A leucine near the end of a helix, surrounded by charged neighbours, marks this site on an AsnC family transcriptional regulator from Sulfitobacter. Our binder is an antibody Fv. Every structure and outcome here is a computational prediction, and none comes from an assay.

Target: MSTCVFIQIRCRPGTTYKVAEAITLREIHSELYSTSGDFDLMMKAYIPSDKDVGVYINDNLLDIEGIERSLTTMTFKVF

Starting design: VH: QVQLVESGAEVKKPGSSVKVSCKASGGNFDKYAISWVRQAPGRGLEWMGRFGPRRSTANYAQNFPGRVTITADKSTSTVYMELRSLTSDDTAVYYCARISNSLALDVWGQGTMVTVSS VL: AIRMTQSPSTLSASVGDRVTITCRASQTIYSAIAWYQQKPGKAPKLLIYDASKLHSGVPSRFSGSGSGTEFTLTISSLQPDDFATYYCQQYILFGSSTFGQGTRLEIK

Folding the sequences together gives this model.
Amino acid sequence: MSTCVFIQIRCRPGTTYKVAEAITLREIHSELYSTSGDFDLMMKAYIPSDKDVGVYINDNLLDIEGIERSLTTMTFKVF
Amino acid sequence: QVQLVESGAEVKKPGSSVKVSCKASGGNFDKYAISWVRQAPGRGLEWMGRFGPRRSTANYAQNFPGRVTITADKSTSTVYMELRSLTSDDTAVYYCARISNSLALDVWGQGTMVTVSS
Amino acid sequence: AIRMTQSPSTLSASVGDRVTITCRASQTIYSAIAWYQQKPGKAPKLLIYDASKLHSGVPSRFSGSGSGTEFTLTISSLQPDDFATYYCQQYILFGSSTFGQGTRLEIK
């Protein structure tokens, strides 16, 4: 069983596509989109149920060169 | 502390195939994609393809149409590159290298010499 | 495919010299470029990534600059250990990469 999360990612100027490529190569995303607004990328991900969500994101996403900040939205129920 | 150790040198006949192994140690095998790069004697570096271990996805350079297959065995943290239909032009040192958090190749195997001779 | 062209192909220099190697991309790669050093019989070693950022453990006499299509690697004061072949690499395109043809730096 995995936990579905949505992660908004703010990138340093000029690095958005490189960050997207790095995410793609790590294969941690279910879906990945470039977005307008305060964030540059929106990612849907399924976190393994045997992993702490915060630790998993820290270890597998946040060390990617170019990420300035992120916002993780936990989900509770699918309709 | 991350190391990539490749299999030993190989001598092959034209028309055959070669399978080079790359064993990763000291890191999280699923986290980092692996590139394969070759170098003919006295020549430059040529990118061959890359492999993502988490979902077993591969992408290949266009100049090896249908000849390269990259696979892995997660239980041994080993990536394999198979090159088929060998010719003398495939004589080269074959490197595996880790794709870092910045996408540069930060850790390299020692290289595997493959000699193709008739 | 994005072509990477290095110049010069061979460069002769003396210990203490300032050396510059240039790499040109056939289209913009922004700053998605790395530089590698390779000695005979050895695997390449990463020197510079993202055009200008020094890889861990690399001496500060190495520097990189440029953006878009034109990039340089500079060695500010050449040391005996620096005689090697240097390669640039672009990594802007998803699932692909290319290297420059190399610059051999030899002792004068």

Binder residues carry the prefix VH or VL, and all others belong to the target. Numbering runs sequentially along each chain, without an antibody numbering scheme.

## Mutant 1: VH 52 and 103

Problem. VH Gly52 grazes Leu25 and Glu27, while VH Leu103 rests on Lys18, Glu21 and Ala22. Is the VH G52R, VH L103I mutant predicted to bind more poorly than the start?

Solution. No, it is predicted to bind better, and we keep both edits. VH Arg52 forms a salt bridge with Glu27, hydrogen-bonds to the Thr24 backbone and lies against Leu25. VH Ile103 keeps the old contacts and also reaches Leu25. Fuller burial of that leucine may help, though neither edit can claim the credit alone.

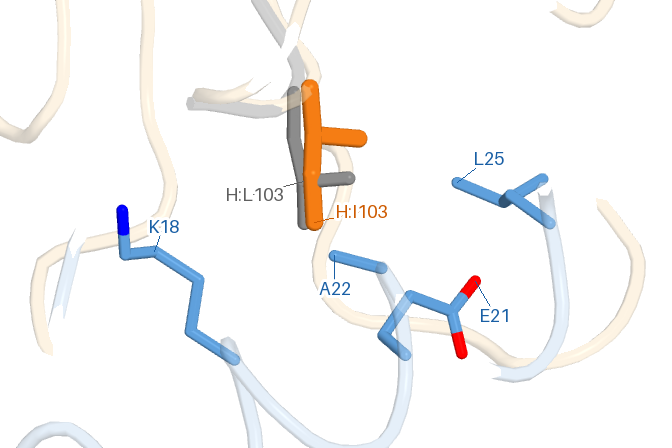
VH L103I, with the old side chain gray, the new one orange, and target Lys18, Glu21, Ala22 and Leu25 blue. Dashes in these pictures mark polar contacts in a single prediction; the discussion ignores those that don't recur across predictions.

## Mutant 2: VH 33 and 99

Problem. VH Ala33 brushes Leu25, and VH Ile99 packs against it. Is there any binding benefit from VH A33S with VH I99M?

Solution. None. The pair is a large predicted liability, and no reliable pose emerges. A polar hydroxyl or a longer, more flexible chain may spoil the fit around Leu25.

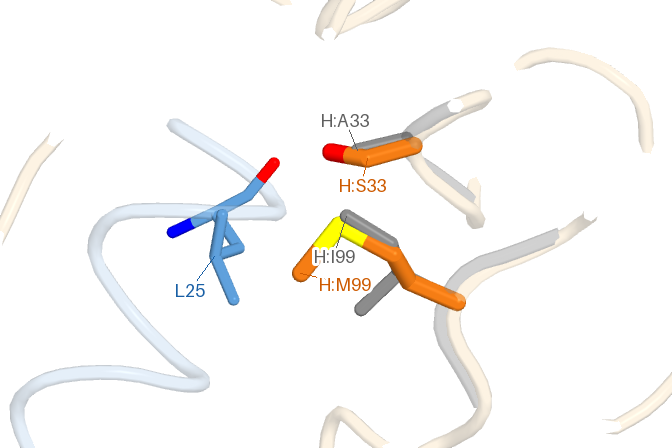
VH I99M and VH A33S beside Leu25, laid onto the earlier design's pose.

## Mutant 3: VH 55 and 101

Problem. VH Arg55 hydrogen-bonds to Glu27 and the His29 backbone, and VH Asn101 to the backbones of Asp63 and Glu65. Would VH R55V with VH N101K likely compromise the binder's hold?

Solution. Yes, severely, in the prediction, and the binder cannot be placed with confidence. Valine has no side-chain hydrogen-bond donor, and lysine may be too long to replace asparagine, even beside acidic residues.

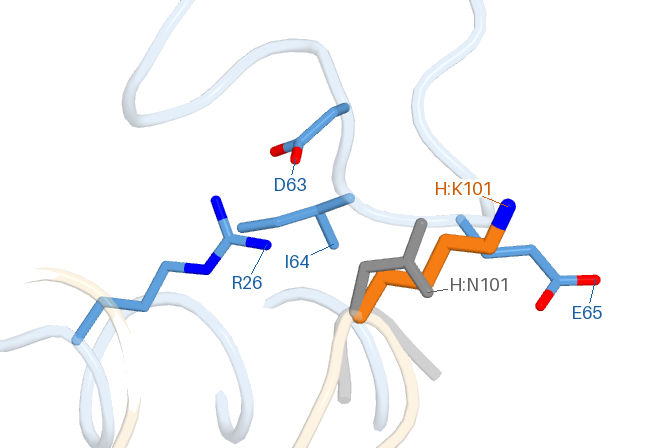
VH N101K near Arg26, Asp63, Ile64 and Glu65.

## Mutant 4: VH 33 and 52

Problem. VH Ala33 sits at the edge of Leu25, while VH Arg52 engages Thr24, Leu25 and Glu27. Is VH A33M with VH R52Y harmful or helpful?

Solution. Very harmful, the prediction says, and the pose is uncertain. Tyrosine gives up the charge facing Glu27, and either bulky newcomer could crowd Leu25.

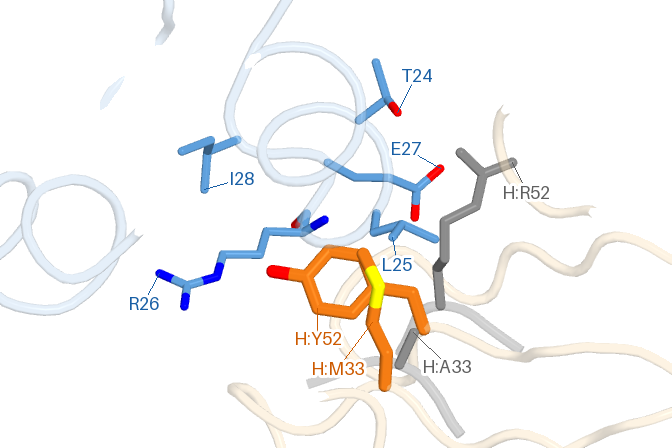
VH R52Y and VH A33M laid onto the earlier pose, by Thr24 through Ile28.

## Mutant 5: VH 28 and VL 94

Problem. VH Asn28 just reaches Asn60, and VL Phe94 lies on Ala20, Glu21 and Thr24. Does binding survive VH N28Y with VL F94Y intact?

Solution. Yes, predicted binding is about the same, and the best design so far stands. VH Tyr28 settles on Asp59, while VL Tyr94 makes no lasting contact. The gain may offset the loss, or both may matter little.

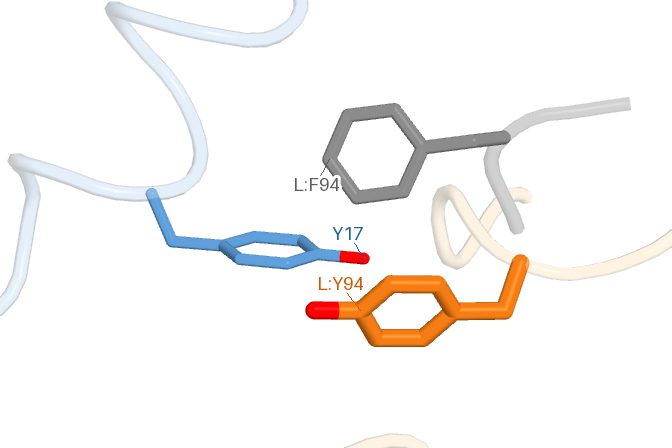
VL F94Y with Tyr17, the old binder laid onto the new pose.

## Mutant 6: VH 102 and 104, VL 32 and 94

Problem. VH Ser102 skims Lys18 and Glu65, VH Ala104 and VL Ala32 have no steady partner, and VL Phe94 covers Ala20, Glu21 and Thr24. Do VH S102N, VH A104S, VL A32S and VL F94W make a poorer binder?

Solution. No, a better one by prediction, and all four carry forward. VH Asn102 packs against Glu65, and VL Trp94 rests on Thr24 and hydrogen-bonds to it. VL Ser32 only grazes Lys18, and VH Ser104 stays clear. The added contacts plausibly help, but their shares are unknown.

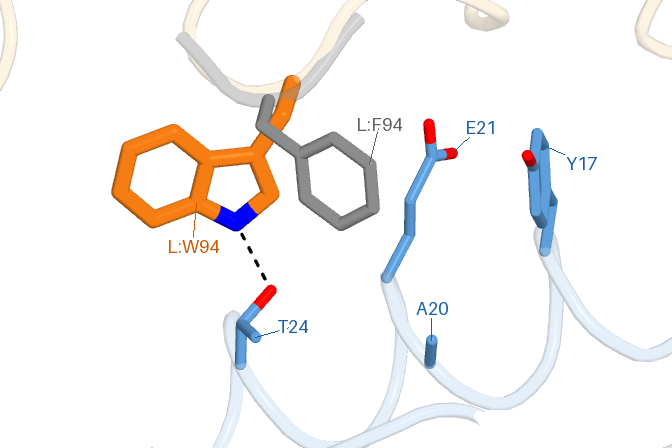
VL F94W among Tyr17, Ala20, Glu21 and Thr24.

## Mutant 7: VH 32 and VL 50

Problem. VH Tyr32 lightly touches Arg26 and Asp63, and VL Asp50 forms a salt bridge with Lys18. Is any benefit predicted from VH Y32W with VL D50Y?

Solution. None, and the computed cost is large. VH Trp32 finds no steady partner. VL Tyr50 still lies against Lys18 but cannot pair with its charge, a likely part of the loss. VH Asn101 and VH Asn102 also let go of Glu65.

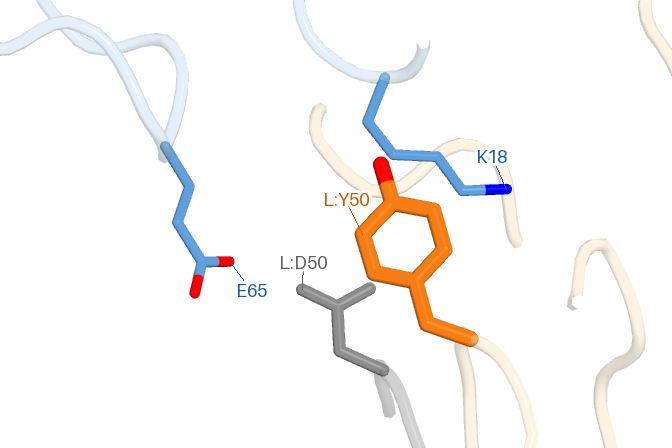
VL D50Y with Lys18 and Glu65.

## Mutant 8: VH 30 and VL 94

Problem. VH Asp30 brushes Arg26, and VL Trp94 hydrogen-bonds to Thr24. Would VH D30I with VL W94F likely loosen the hold?

Solution. Unlikely. The predicted hold stays about the same, and neither edit is kept. Neither new residue contacts the target steadily, which suggests that the tryptophan's hydrogen bond is dispensable and may not explain mutant 6.

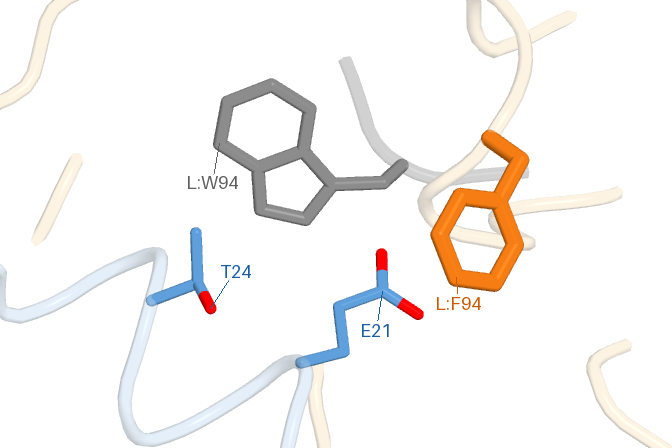
VL W94F near Glu21 and Thr24.

## Mutant 9: VH 31 and VL 53

Problem. VH Lys31 lies along Arg26 despite their like charges, hydrogen-bonds to the Asp59 backbone and pairs with Asp63. VL Lys53 pairs with Glu65, close to Arg12. Is VH K31T with VL K53I harmful or helpful?

Solution. Strongly harmful, by prediction, with no dependable pose. Both edits remove a positive charge facing an acid, and threonine is probably too short for the lysine's other contacts.

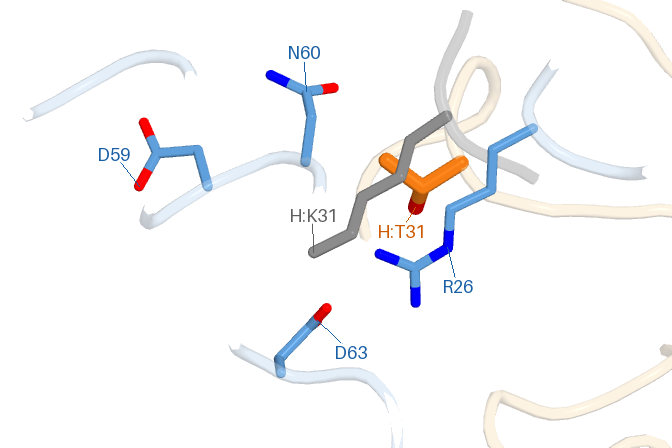
VH K31T near Arg26, Asp59, Asn60 and Asp63.

## Mutant 10: VH 33 and 50, VL 31 and 32

Problem. VH Ala33 grazes Leu25, VH Arg50 packs against it, and VL Ser31 and VL Ser32 skim Lys18. Does binding survive VH A33P, VH R50L, VL S31K and VL S32D?

Solution. Yes, essentially unchanged in the prediction, so we keep the best design so far. VH Pro33 meets Leu25 as VH Leu50 draws back, and VL Lys31 brushes Tyr17. VL Asp32 packs on Tyr17 and forms a salt bridge with Lys18, but VH Arg52 loses its bridge to Glu27. These trades may cancel.

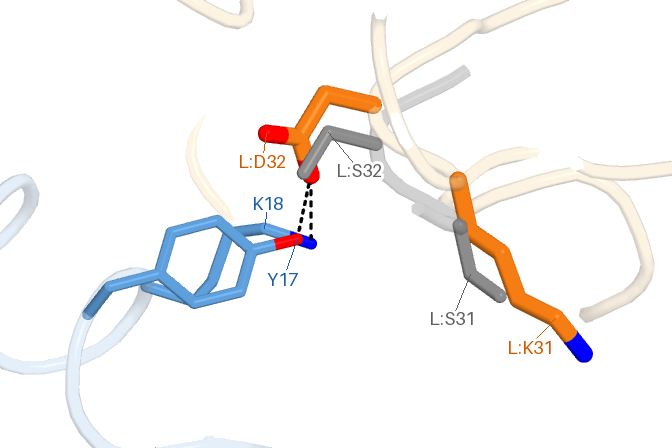
VL S32D and VL S31K beside Tyr17 and Lys18.

## Mutant 11: VH 31 and 103

Problem. VH Lys31 engages Arg26, Asp59 and Asp63, and VH Ile103 spans Lys18, Glu21, Ala22 and Leu25. Is the VH K31R, VH I103L mutant a poorer binder?

Solution. Yes, it is predicted to be far poorer. VH Arg31 reproduces the lysine's contacts, while VH Leu103 misses Leu25. That echoes mutant 1, but so small a change hardly explains so large a drop, and the arginine may share the blame.

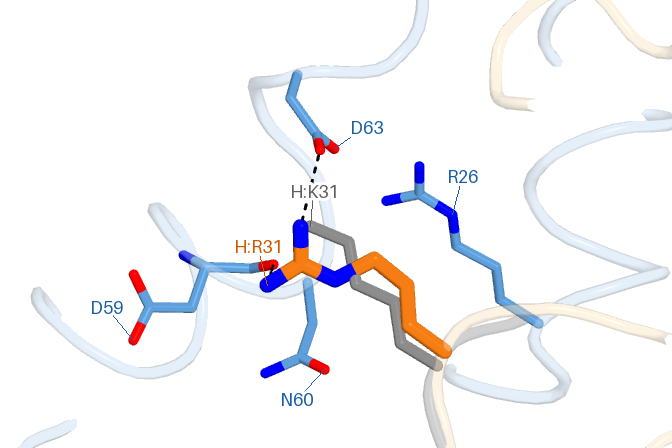
VH K31R with Arg26, Asp59, Asn60 and Asp63.

## Mutant 12: VL 49 and 97

Problem. VL Tyr49, in the framework, packs against Glu65 and hydrogen-bonds to it. VL Ser97 has no steady target contact. Is there any benefit from VL Y49W with VL S97P?

Solution. Yes, a predicted benefit, and we adopt both. VL Trp49 keeps the packing without the hydrogen bond, and VL Pro97 stays off the target. VL Ser31 now hydrogen-bonds to Lys18, VH Asn28 bonds to Asn60, and VL Leu93 meets Tyr17. A broader ring or a stiffer loop may reseat the binder. VL Lys53 loses its bridge to Glu65, which casts suspicion on VH K31T in mutant 9.

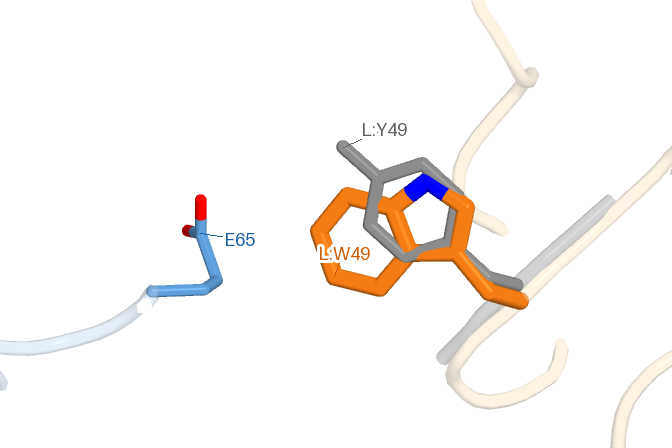
VL Y49W beside Glu65.

## Mutant 13: VH 103 and VL 31

Problem. VH Ile103 lies along the helix from Lys18 to Leu25, and VL Ser31 hydrogen-bonds to Lys18. Would VH I103Y with VL S31N likely compromise the hold?

Solution. Yes, the predicted hold is much weaker. VL Asn31 preserves its bond. VH Tyr103 bonds to the Lys18 backbone but leaves Glu21 and Leu25. VH Ile99 also loses Leu25, and VH Asn101 its bonds to Asp63 and Glu65, so the ring probably displaces CDR-H3.

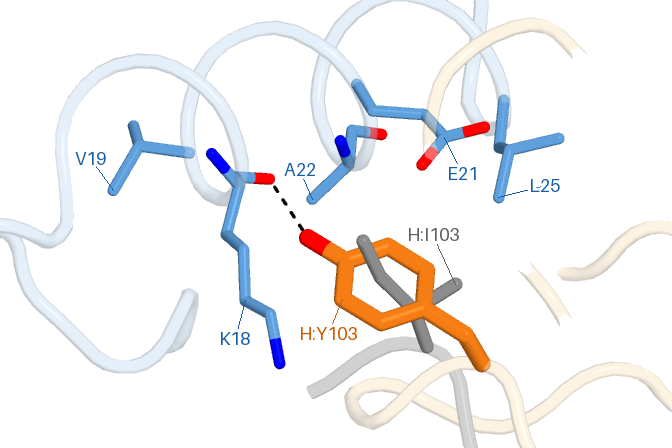
VH I103Y against Lys18, Val19, Glu21, Ala22 and Leu25.

## Mutant 14: VH 54 and 55, VL 31 and 50

Problem. VH Arg54 hydrogen-bonds to the Arg26 backbone, Tyr56 and Asn60, and VH Arg55 to Glu27 and His29. VL Ser31 and VL Asp50 hold Lys18. Are VH R54T, VH R55W, VL S31T and VL D50R together harmful or helpful?

Solution. Very harmful, as modelled, and no trustworthy pose remains. Removing the arginines probably dismantles a hydrogen-bond network, while VL Arg50 would face the like charge of Lys18. We cannot separate these effects.

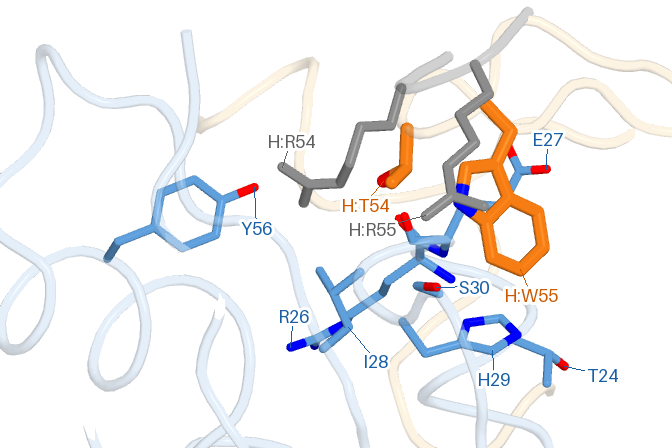
VH R55W and VH R54T laid onto the earlier pose, near Arg26, Glu27, His29 and Tyr56.

## Mutant 15: VH 50 and VL 31

Problem. VH Arg50 leans on Leu25, and VL Ser31 hydrogen-bonds to Lys18. Does binding survive VH R50K with VL S31G intact?

Solution. Yes, the prediction is about level, and neither edit is adopted. VH Lys50 still packs on Leu25, presumably through its hydrocarbon stem, while VL Gly31 only brushes Lys18. The bridge from VH Arg52 to Glu27 also lapses, so neither that bridge nor the serine's bond seems essential.

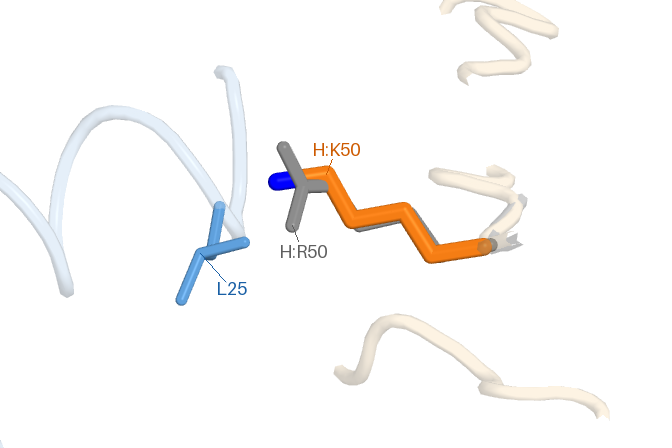
VH R50K beside Leu25.

## What the target wants

The best design overall is mutant 12, predicted to bind far better than the start. It carries G52R, S102N, L103I and A104S in VH, and A32S, Y49W, F94W and S97P in VL.

Final design: VH: QVQLVESGAEVKKPGSSVKVSCKASGGNFDKYAISWVRQAPGRGLEWMGRFRPRRSTANYAQNFPGRVTITADKSTSTVYMELRSLTSDDTAVYYCARISNNISLDVWGQGTMVTVSS VL: AIRMTQSPSTLSASVGDRVTITCRASQTIYSSIAWYQQKPGKAPKLLIWDASKLHSGVPSRFSGSGSGTEFTLTISSLQPDDFATYYCQQYILWGSPTFGQGTRLEIK

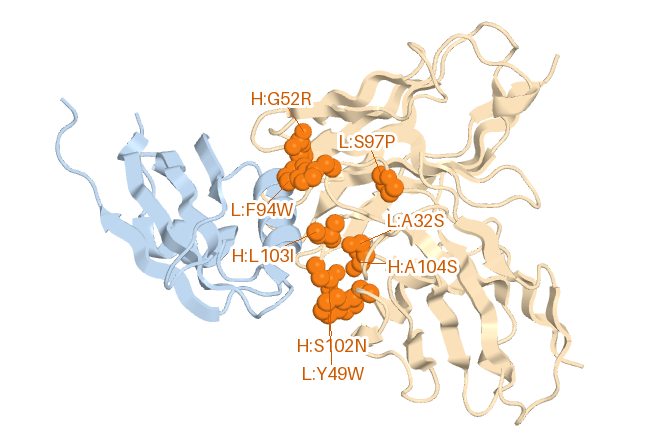
The final complex, with the target pale blue, the binder pale orange and side chains that differ from the start as orange spheres.

Because edits always come in groups, each single-position preference is an inference. The predictions favor close aliphatic packing around Leu25, from VH Ile99, VH Ile103 and the stems of VH Arg50 and VH Arg52. Around Glu27, they favor long hydrogen-bond donors, the arginines at VH 52, 54 and 55, which also reach the target's backbone. Asp63 is best met by VH Lys31 and VH Asn101, Lys18 by the acidic VL Asp50, and Glu65 by packing from VH Asn102 and VL Trp49.

VH 28, 30 and 50 and VL 31 and 94 appear more forgiving. The predictions argue against aromatic rings at VH 52 or 103, stripping the CDR-H2 arginines, or removing the negative charge at VL 50. Even conservative swaps at VH 31 and 103, made together, carry a large predicted cost.